# Substitutions at the interface of a minibinder against a MaoC-like dehydratase domain

The most distinctive feature of this site is a lone tryptophan on an exposed β-strand, beside a shallow nonpolar surface formed by helices. The target is the N-terminal part of a MaoC-like dehydratase domain-containing protein from *Croceicoccus*.

Target sequence: MNPSRNAAPPVAGQVLAAGRYAIDDAADERIRRLAKAGPRRGDEAHAGFALALALGGIGVPIRDIFERCGLDFDAGAVLGSCSVDWDRPLTVGHDYAVTATLASLNRKASRRFGAADHLILSFAIDDEDGLCATVRTTTIVPVAKAAA

The tryptophan is Trp86. Its strand runs from Val78 to Asp87, and the neighbouring helices contribute Ile31, Leu34, Ala35, Leu51, Ala52 and Leu55. The binder is a 93-residue minibinder.

Starting design: MDIFWEIRRYLRRFYAFFFLLFAEAERILEEIEASEDADREAIEALKKNLEELRKKYGEPKEEEAERIEIILSIEKKDGKIKRSIEITLPDLD

Here is the predicted structure of the unmutated complex.
Amino acid sequence: MNPSRNAAPPVAGQVLAAGRYAIDDAADERIRRLAKAGPRRGDEAHAGFALALALGGIGVPIRDIFERCGLDFDAGAVLGSCSVDWDRPLTVGHDYAVTATLASLNRKASRRFGAADHLILSFAIDDEDGLCATVRTTTIVPVAKAAA
Amino acid sequence: MDIFWEIRRYLRRFYAFFFLLFAEAERILEEIEASEDADREAIEALKKNLEELRKKYGEPKEEEAERIEIILSIEKKDGKIKRSIEITLPDLD
């Protein structure tokens, strides 16, 4: 048995994916409708667009991120927490680079699942002038029963 | 790529609820920014609103006392204001 055959374990700080997304007016209006928000103030995108960019702007389906970490996205993954730090607001009509990075991956005991993997991802959202926002998610991924 | 497809797939259970939480958190941040002090009353109002949303949109069972925790932070540095929102969903375990 070759330990390295299990794919090199993901390393904290590893870039998992990167992509680009331009915020358009229709997408921002859709987010505002879902959030029951009032009219947009000028061109400032709704605050929730940071999460939309993080999950949808990385150039690959989010399930690929989980696979790159050795996790089964379809095992019942649930979001445990989400944070957003803004250096500058996001703007409708602007094009953003989104980079997903592994912050940590730890297996923990779970009363519901026996064991679950706690995946923390960090998404940097940049424009041409630098970092605009950072999104962090904690996802709880049950360990498959066959593996347990 | 339909950005909403990825959100829906990843956050299916909390999709609409999550965006409502962001809207309420943003409203509270605006109120805090308008005041000289952190406003515990505004934070308690946010917690109450989130509790009402949880009841309305699918809080079918409580295994234990569940709380949504929202941490709001505003930092002023060199005349710039940095904002952050952290939302912790109930532990399913």
């Amino acid at each position: 048995m070759n330990p390295s055959r299990n794919a090199a374990p993901p390393v904290a700080g590893q870039v998992l994916a990167a992509g680009r997304y331009a915020i358009d007016d229709a997408a921002d209006e859709r987010i505002r409708r879902l959030a029951k928000a009032g009219p947009r103030r000028g061109d400032e995108a709704h605050a929730g667009f940071a999460l939309a960019l993080a999950l949808g702007g990385i150039g690959v389906p989010i399930r690929d991120i989980f696979e790159r970490c050795g996790l089964d996205f379809d095992a019942g993954a649930v979001l445990g927490s989400c944070s957003v730090d803004w250096d500058r607001p996001l703007t409708v009509g602007h094009d953003y680079a989104v980079t997903a990075t592994l912050a940590s991956l730890n297996r923990k005991a779970s009363r519901r699942f026996g064991a679950a993997d706690h995946l923390i991802l960090s998404f940097a959202i940049d424009d041409e002038d630098g970092l605009c926002a950072t999104v962090r998610t904690t996802t709880i991924v049950p360990v498959a029963k066959a593996a347990a | 790529m339909d950005i909403f497809w990825e959100i829906r797939r990843y956050l299916r259970r909390f999709y609409a609820f999550f965006f409502l939480l962001f809207a309420e958190a943003e409203r509270i941040l605006e109120e805090i920014e308008a005041s000289e002090d952190a406003d515990r009353e505004a934070i308690e109002a946010l917690k109450k609103n989130l509790e009402e949303l949880r009841k309305k949109y699918g809080e079918p069972k409580e295994e234990e006392a569940e709380r949504i925790e929202i941490i709001l932070s505003i930092e002023k540095k060199d005349g710039k204001i940095k904002r952050s929102i952290e939302i912790t969903l109930p532990d399913l375990d």

Helices 1 and 2 of the binder cover the nonpolar surface, while its strand 2 pairs, backbone to backbone, with the target strand. Nothing here has been tested at the bench: the structures and the effects alike are computed by a structure prediction model. Each variant is compared with the reference, the best design so far, which at first is the starting design.

## Arg9 to Gly, Arg13 to Lys, Phe19 to Leu, Ile85 to Val

With these four substitutions, the variant is predicted to bind worse, and the reference stands. In the reference, Arg9 (helix 1) forms a salt bridge with the target's Asp74 and packs on Phe73, though it also lies near the like-charged Arg63. Phe19 (helix 2) packs on Ile31, Ala35 and Gly48, and Ile85 (strand 2) on Trp86; Arg13 has no steady contact. The variant has no reliable modelled pose, so its new contacts are unknown. Losing the charge of Arg9 may contribute, but the four effects cannot be separated.

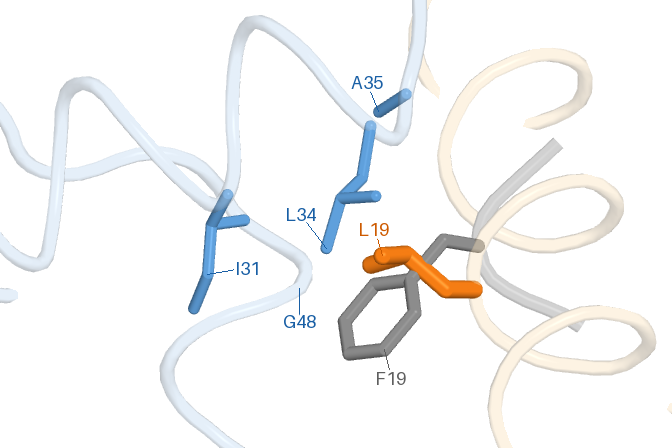
Phe19 to Leu, with the target's Ile31, Leu34, Ala35 and Gly48; the old side chain is gray, the new one orange and the target's residues blue. These views use one predicted model apiece and draw its polar contacts as dashes; the text goes by what most predictions agree on, which may be fewer bonds.

## Phe19 to Lys, Phe22 to Asn, Asp93 to Gly

This triple variant suffers a large predicted loss and is not kept. Phe19 and Phe22 are neighbours on helix 2, and Phe22 reaches the target's Ala47, Gly48, Val84 and Trp86. Asp93, at the binder's C-terminus, hydrogen-bonds to Ser110 and to the backbone of Arg111. No dependable pose emerges for the variant. A likely reason is that charged lysine and polar asparagine suit this nonpolar surface poorly, although the share of each substitution is unresolved.

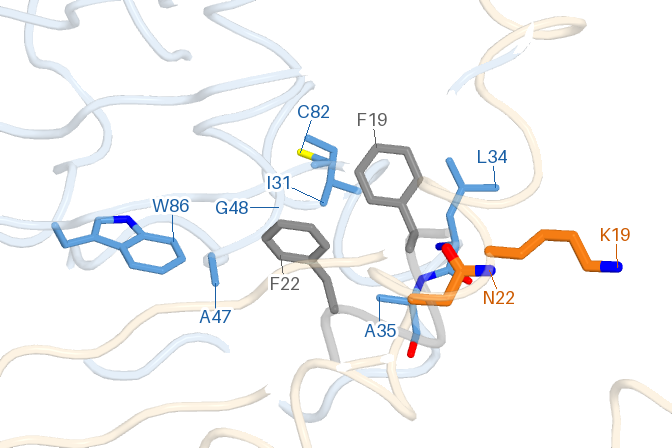
Phe22 to Asn and Phe19 to Lys, the variant laid onto the earlier design's pose, near the target's Ile31, Leu34, Ala35, Ala47, Gly48, Cys82 and Trp86.

## Leu11 to Tyr, Phe22 to Tyr, Tyr57 to Phe

The modelled interface deteriorates when these three substitutions are combined, and the reference is unchanged. Leu11 (helix 1) packs on the target's Leu51, Phe22 occupies the site just described, and Tyr57, in a loop, makes only slight contact with Lys36. The variant's pose is too uncertain to show what replaces these contacts. Tyrosine brings a polar hydroxyl to two largely nonpolar sites, which may be unfavourable, but no single substitution can be blamed.

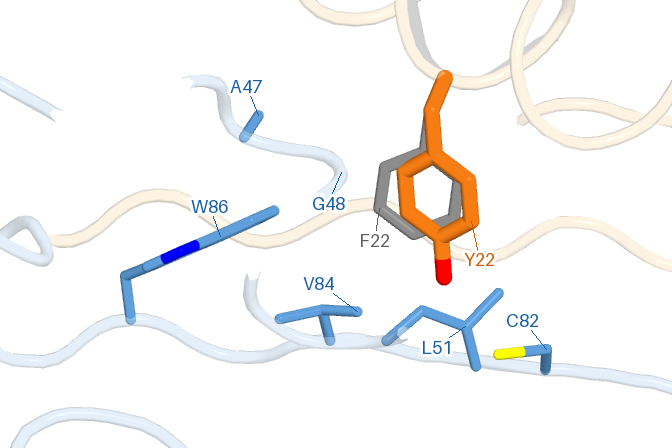
Phe22 to Tyr, with the target's Ala47, Gly48, Leu51, Cys82, Val84 and Trp86.

## Tyr15 to Leu, Glu26 to Met, Arg83 to Met

Predicted affinity decreases for this variant, so it is set aside. The new side chains do find partners: Leu15 (helix 2) still packs on the target's Leu34, Met26 (helix 2) keeps Ala47 and adds Trp86, and Met83 (strand 2) also packs on Trp86. What disappears is the backbone pairing between residue 83 and Trp86. That loss may outweigh the added nonpolar contact, though the three substitutions are not tested separately.

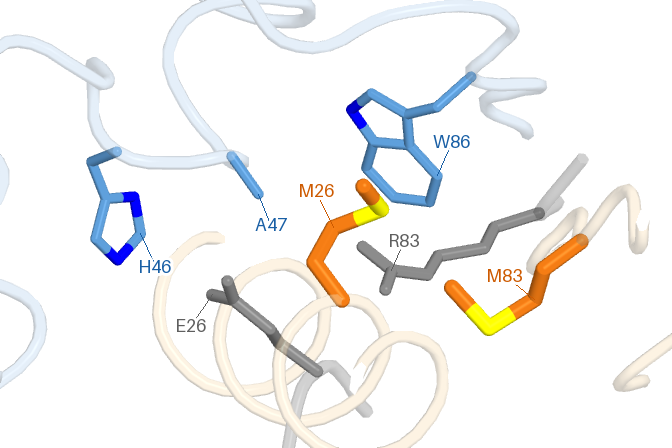
Arg83 to Met and Glu26 to Met, with the target's His46, Ala47 and Trp86.

## Phe4 to Met, Tyr15 to Val, Ile87 to Thr, Leu89 to Asn

Together these substitutions bring a large predicted loss, and the starting design remains the reference. There, Phe4 (helix 1) packs on the target's Ala27, Arg30 and Ile31, and Tyr15 on Leu34. On strand 2, Ile87 and Leu89 pair through their backbones with Cys82 and Gly80, and Leu89 also packs on Leu79. The variant's pose is not trustworthy. Polar asparagine is probably a poor replacement for leucine beside Leu79, but this is only one of four changes.

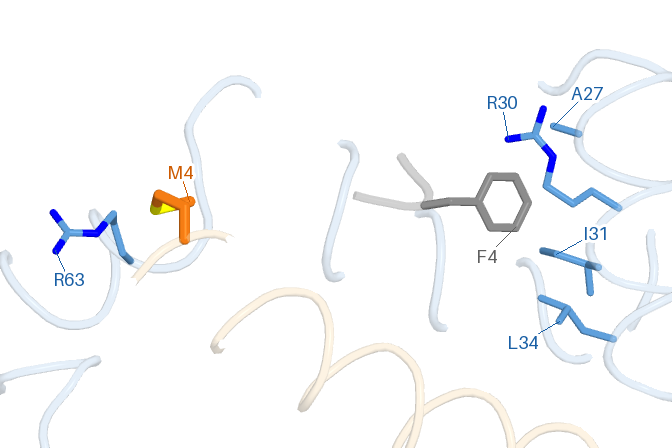
Phe4 to Met, the variant laid onto the earlier design's pose, near the target's Ala27, Arg30, Ile31, Leu34 and Arg63.

## Phe14 to Gln

Alone in the starting design, this substitution is predicted to weaken binding, and it is not adopted. Residue 14 lies in the loop between helices 1 and 2 and has no steady target contact either before or after the change. The contacts therefore do not explain the loss.

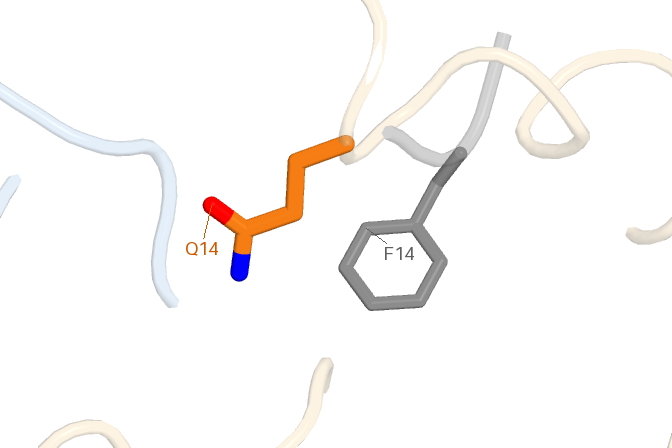
Phe14 to Gln, the old binder laid onto the new pose, with no target residue close enough to be drawn.

## Glu64 to Asp, Lys82 to Ile, Glu86 to Arg

This variant is a predicted loss, and the reference stays as it was. Lys82 (strand 2) forms a salt bridge with the target's Asp87, Glu86 packs on Ser83 from the same strand, and Glu64, in a loop, touches nothing steadily. The model gives no reliable pose for the variant. Isoleucine cannot replace the charge of Lys82, a plausible cost, but the other two changes may also matter.

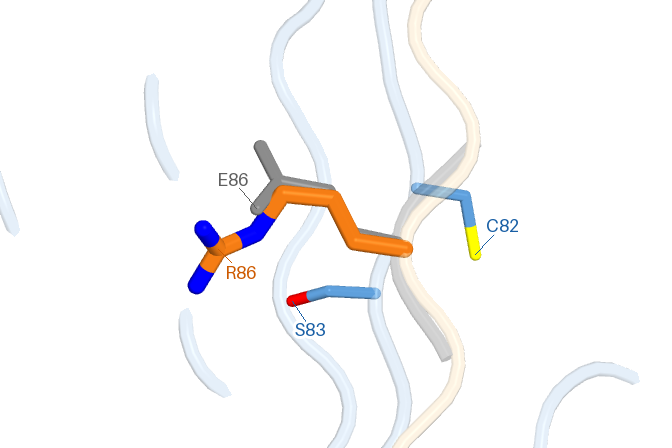
Glu86 to Arg, with the target's Cys82 and Ser83.

## Asp93 to Leu

This single substitution gives a predicted gain, and the variant becomes the new reference. Asp93 gives up its hydrogen bonds to Ser110 and the backbone of Arg111, while Leu93 packs on Gly80 and Ile140 of the target. A nonpolar side chain probably suits this patch better than a charged one. Elsewhere, Thr88 gains a hydrogen bond to Ser81, but Phe18, Phe22 and Leu89 each lose a packing contact.

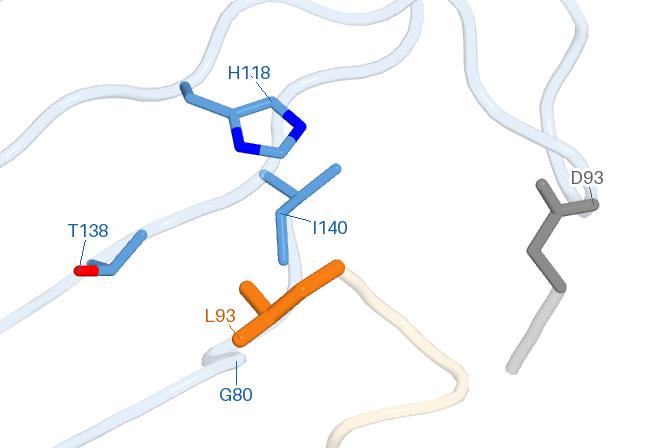
Asp93 to Leu, the old binder laid onto the new pose, with the target's Gly80, His118, Thr138 and Ile140.

## Ile7 to Leu, Ala23 to Asp, Glu24 to Ala, Ile85 to Val

The modelled interface improves with these four substitutions, which are all carried forward. Leu7 (helix 1) keeps the target's Ala52 and adds Leu55. On helix 2, Ala23 makes only slight contact, whereas Asp23 packs on Ala35, Ala37 and His46 and hydrogen-bonds to His46. Val85 retains both its backbone pairing with Val84 and its packing on Trp86, and residue 24 has no steady contact in either form. The polar contact with His46 may help, but the gain belongs to the set.

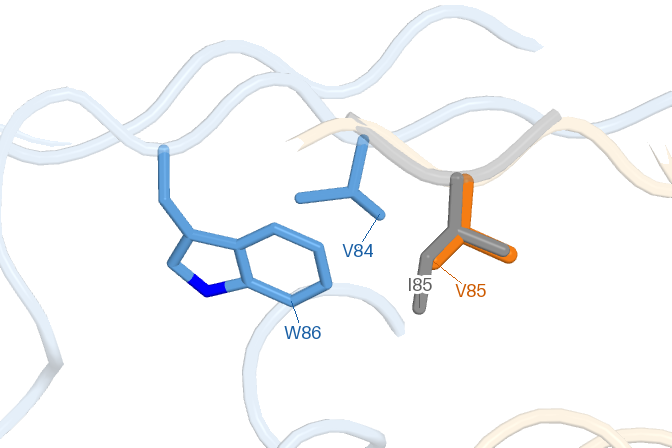
Ile85 to Val, with the target's Val84 and Trp86.

## Phe14 to Gln, Leu20 to Val, Leu93 to Ile

Predicted affinity increases again, and this variant becomes the reference. Gln14, in its new surroundings, hydrogen-bonds to the backbone of the target's Leu79 and packs on it, where Phe14 only grazes Val78. Val20 (helix 2) keeps Ala35 but loses Lys36; Ile93 keeps Gly80 but loses Ile140. The new polar contact of Gln14 is a possible source of the gain, although the three substitutions are not separated.

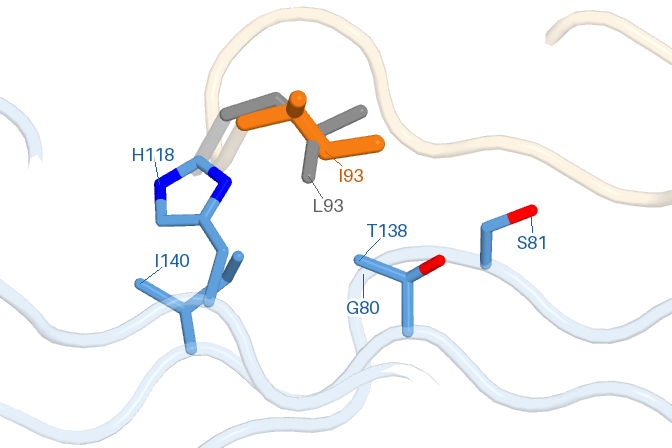
Leu93 to Ile, with the target's Gly80, Ser81, His118, Thr138 and Ile140.

## Phe17 to Thr

This substitution on helix 2 makes no clear predicted difference, and the reference is retained. Neither phenylalanine nor threonine has a steady contact with the target, which fits the neutral result.

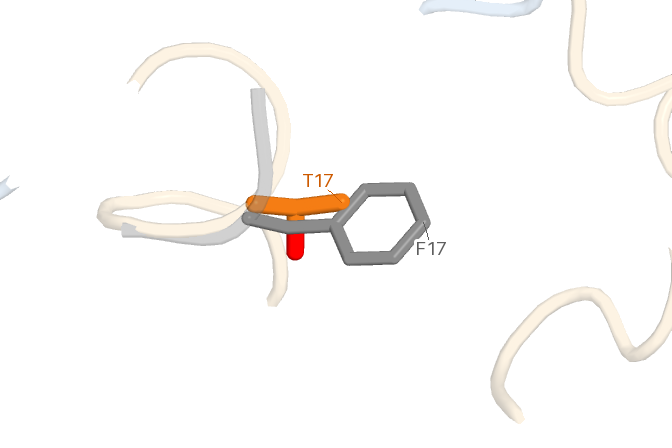
Phe17 to Thr, with no target residue close enough to be drawn.

## Ala16 to Ile

Predicted binding is essentially unchanged here too, and the substitution is not carried forward. Ala16 (helix 2) lies at the margin of the target's Leu34, whereas the larger Ile16 packs on it. Glu26 also gains a hydrogen bond to the backbone of Ala47. These additions appear to be worth little in the model, and the contacts do not show why.

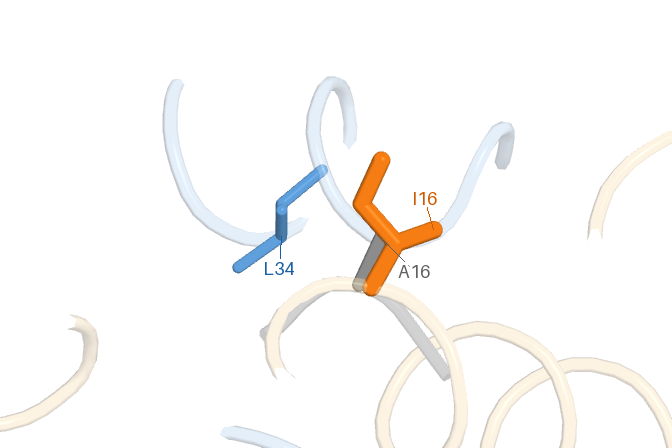
Ala16 to Ile, with the target's Leu34.

## Arg9 to Gly, Phe19 to Leu, Phe22 to Ile, Glu44 to Lys

The variant with these four substitutions is predicted to bind worse, leaving the reference in place. Gly9 loses the packing on the target's Phe73. Leu19 keeps every partner of Phe19, while Ile22 exchanges Cys82 and Val84 for Ala47 and Leu51. The binder's residue 44 (helix 3) has no steady contact in either form. At the edge of the interface, Met1 releases Val60 and Pro61, and Phe4 releases Ala27. Less contact there may contribute, but the cause remains shared.

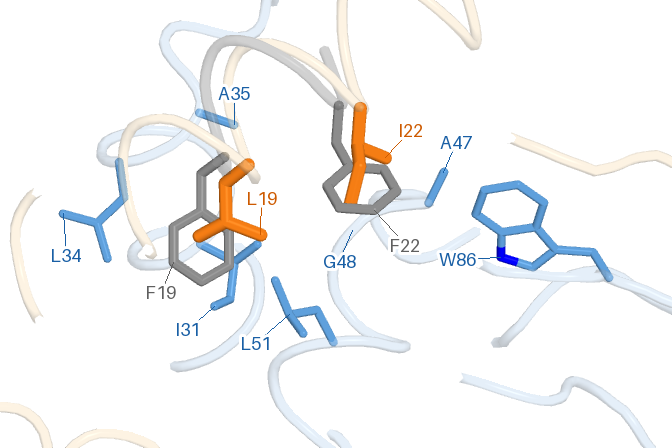
Phe19 to Leu and Phe22 to Ile, with the target's Ile31, Leu34, Ala35, Ala47, Gly48, Leu51 and Trp86.

## Tyr10 to Glu, Glu86 to Gln, Ile87 to Val, Leu89 to Ile

This combination causes a large predicted loss and is rejected. Tyr10 (helix 1) packs on the target's Leu55, Ile62, Phe66, Leu79 and Thr139 and hydrogen-bonds to Thr139; Glu10 holds none of these. The three strand substitutions, by contrast, preserve their listed contacts. Suspicion therefore falls on placing a charge in a mostly nonpolar pocket, without proof that it acts alone.

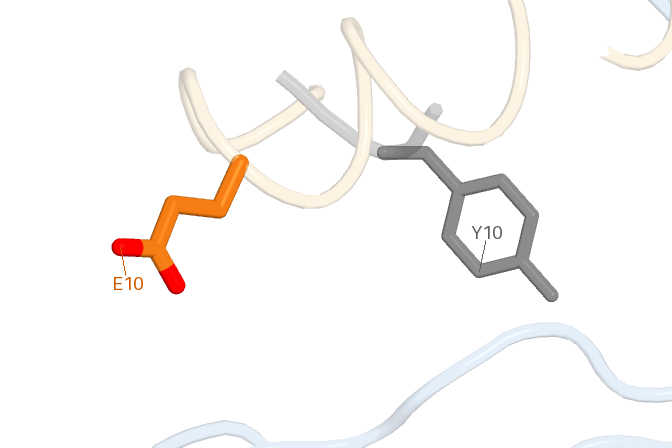
Tyr10 to Glu, the old binder laid onto the new pose, with no target residue close enough to be drawn.

## Tyr10 to Phe

At the same position, this single substitution leaves predicted affinity about level, and the reference does not change. Phe10 packs on all five of the target residues that Tyr10 touches and loses only the hydrogen bond to Thr139. The aromatic ring therefore seems to matter more than the hydroxyl.

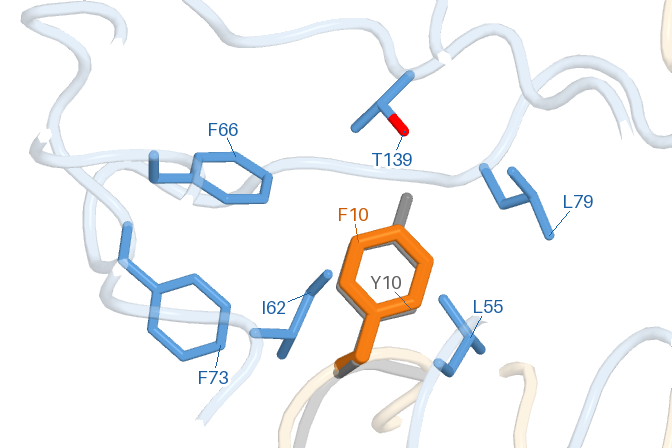
Tyr10 to Phe, with the target's Leu55, Ile62, Phe66, Phe73, Leu79 and Thr139.

## Phe22 to Trp

Tested alone, this substitution is a predicted loss, and Phe22 is kept. Trp22 gains the target's Ala47 and Ser83 but gives up Trp86, and the binder's Arg83 loses its salt bridge with the target's Glu44. The bulkier ring is probably too large for the site.

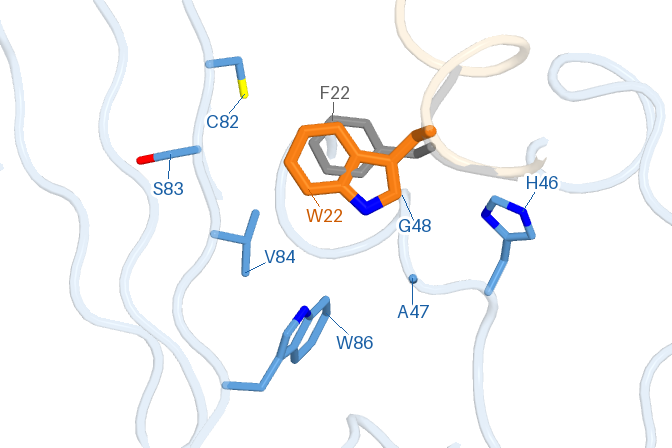
Phe22 to Trp, with the target's His46, Ala47, Gly48, Cys82, Ser83, Val84 and Trp86.

## The final design

The best design is the one that adds Gln14, Val20 and Ile93 to the earlier gains. It also carries Leu7, Asp23, Ala24 and Val85, and its predicted improvement over the starting design is large.

Final design: MDIFWELRRYLRRQYAFFFVLFDAAERILEEIEASEDADREAIEALKKNLEELRKKYGEPKEEEAERIEIILSIEKKDGKIKRSVEITLPDLI

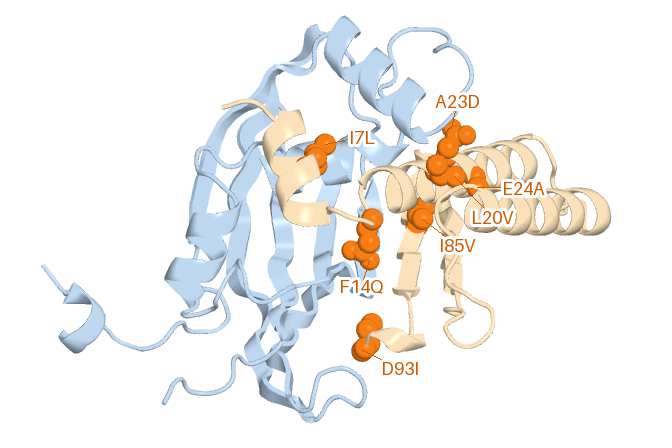
The whole final complex, target pale blue and binder pale orange, with the side chains that differ from the start as orange spheres.

## What this target wants from a binder

The predictions favor an aromatic side chain at position 10, set among the target's Leu55, Ile62, Phe66 and Leu79. Phenylalanine does as well as tyrosine there, while glutamate appears only in a variant that fares much worse. Position 22, facing Gly48, Val84 and Trp86, favors phenylalanine: tryptophan is worse on its own, and asparagine, tyrosine and isoleucine occur only in losing combinations. Phe19 and Phe4 are also best left in place, with less certainty, since their replacements are never tested alone.

Strand 2 should keep its backbone pairing with the target strand from Gly80 to Trp86. Valine is acceptable at position 85, given that it appears in a gaining set as well as a losing one. Lys82, opposite Asp87, is a sensible charge to preserve, though its loss is never isolated. At position 93, beside Gly80, a nonpolar side chain is favored over aspartate; leucine shows this alone, and isoleucine is carried in a gaining set.

Polar groups seem useful where they meet a specific partner, as Asp23 does His46 and Gln14 the backbone of Leu79. Both come from combined variants, and Gln14 is unfavorable alone in the starting design, so context matters. The main things to avoid are charge in the nonpolar pockets and excess bulk at position 22. Positions 16 and 17 offer little to gain from the changes tried.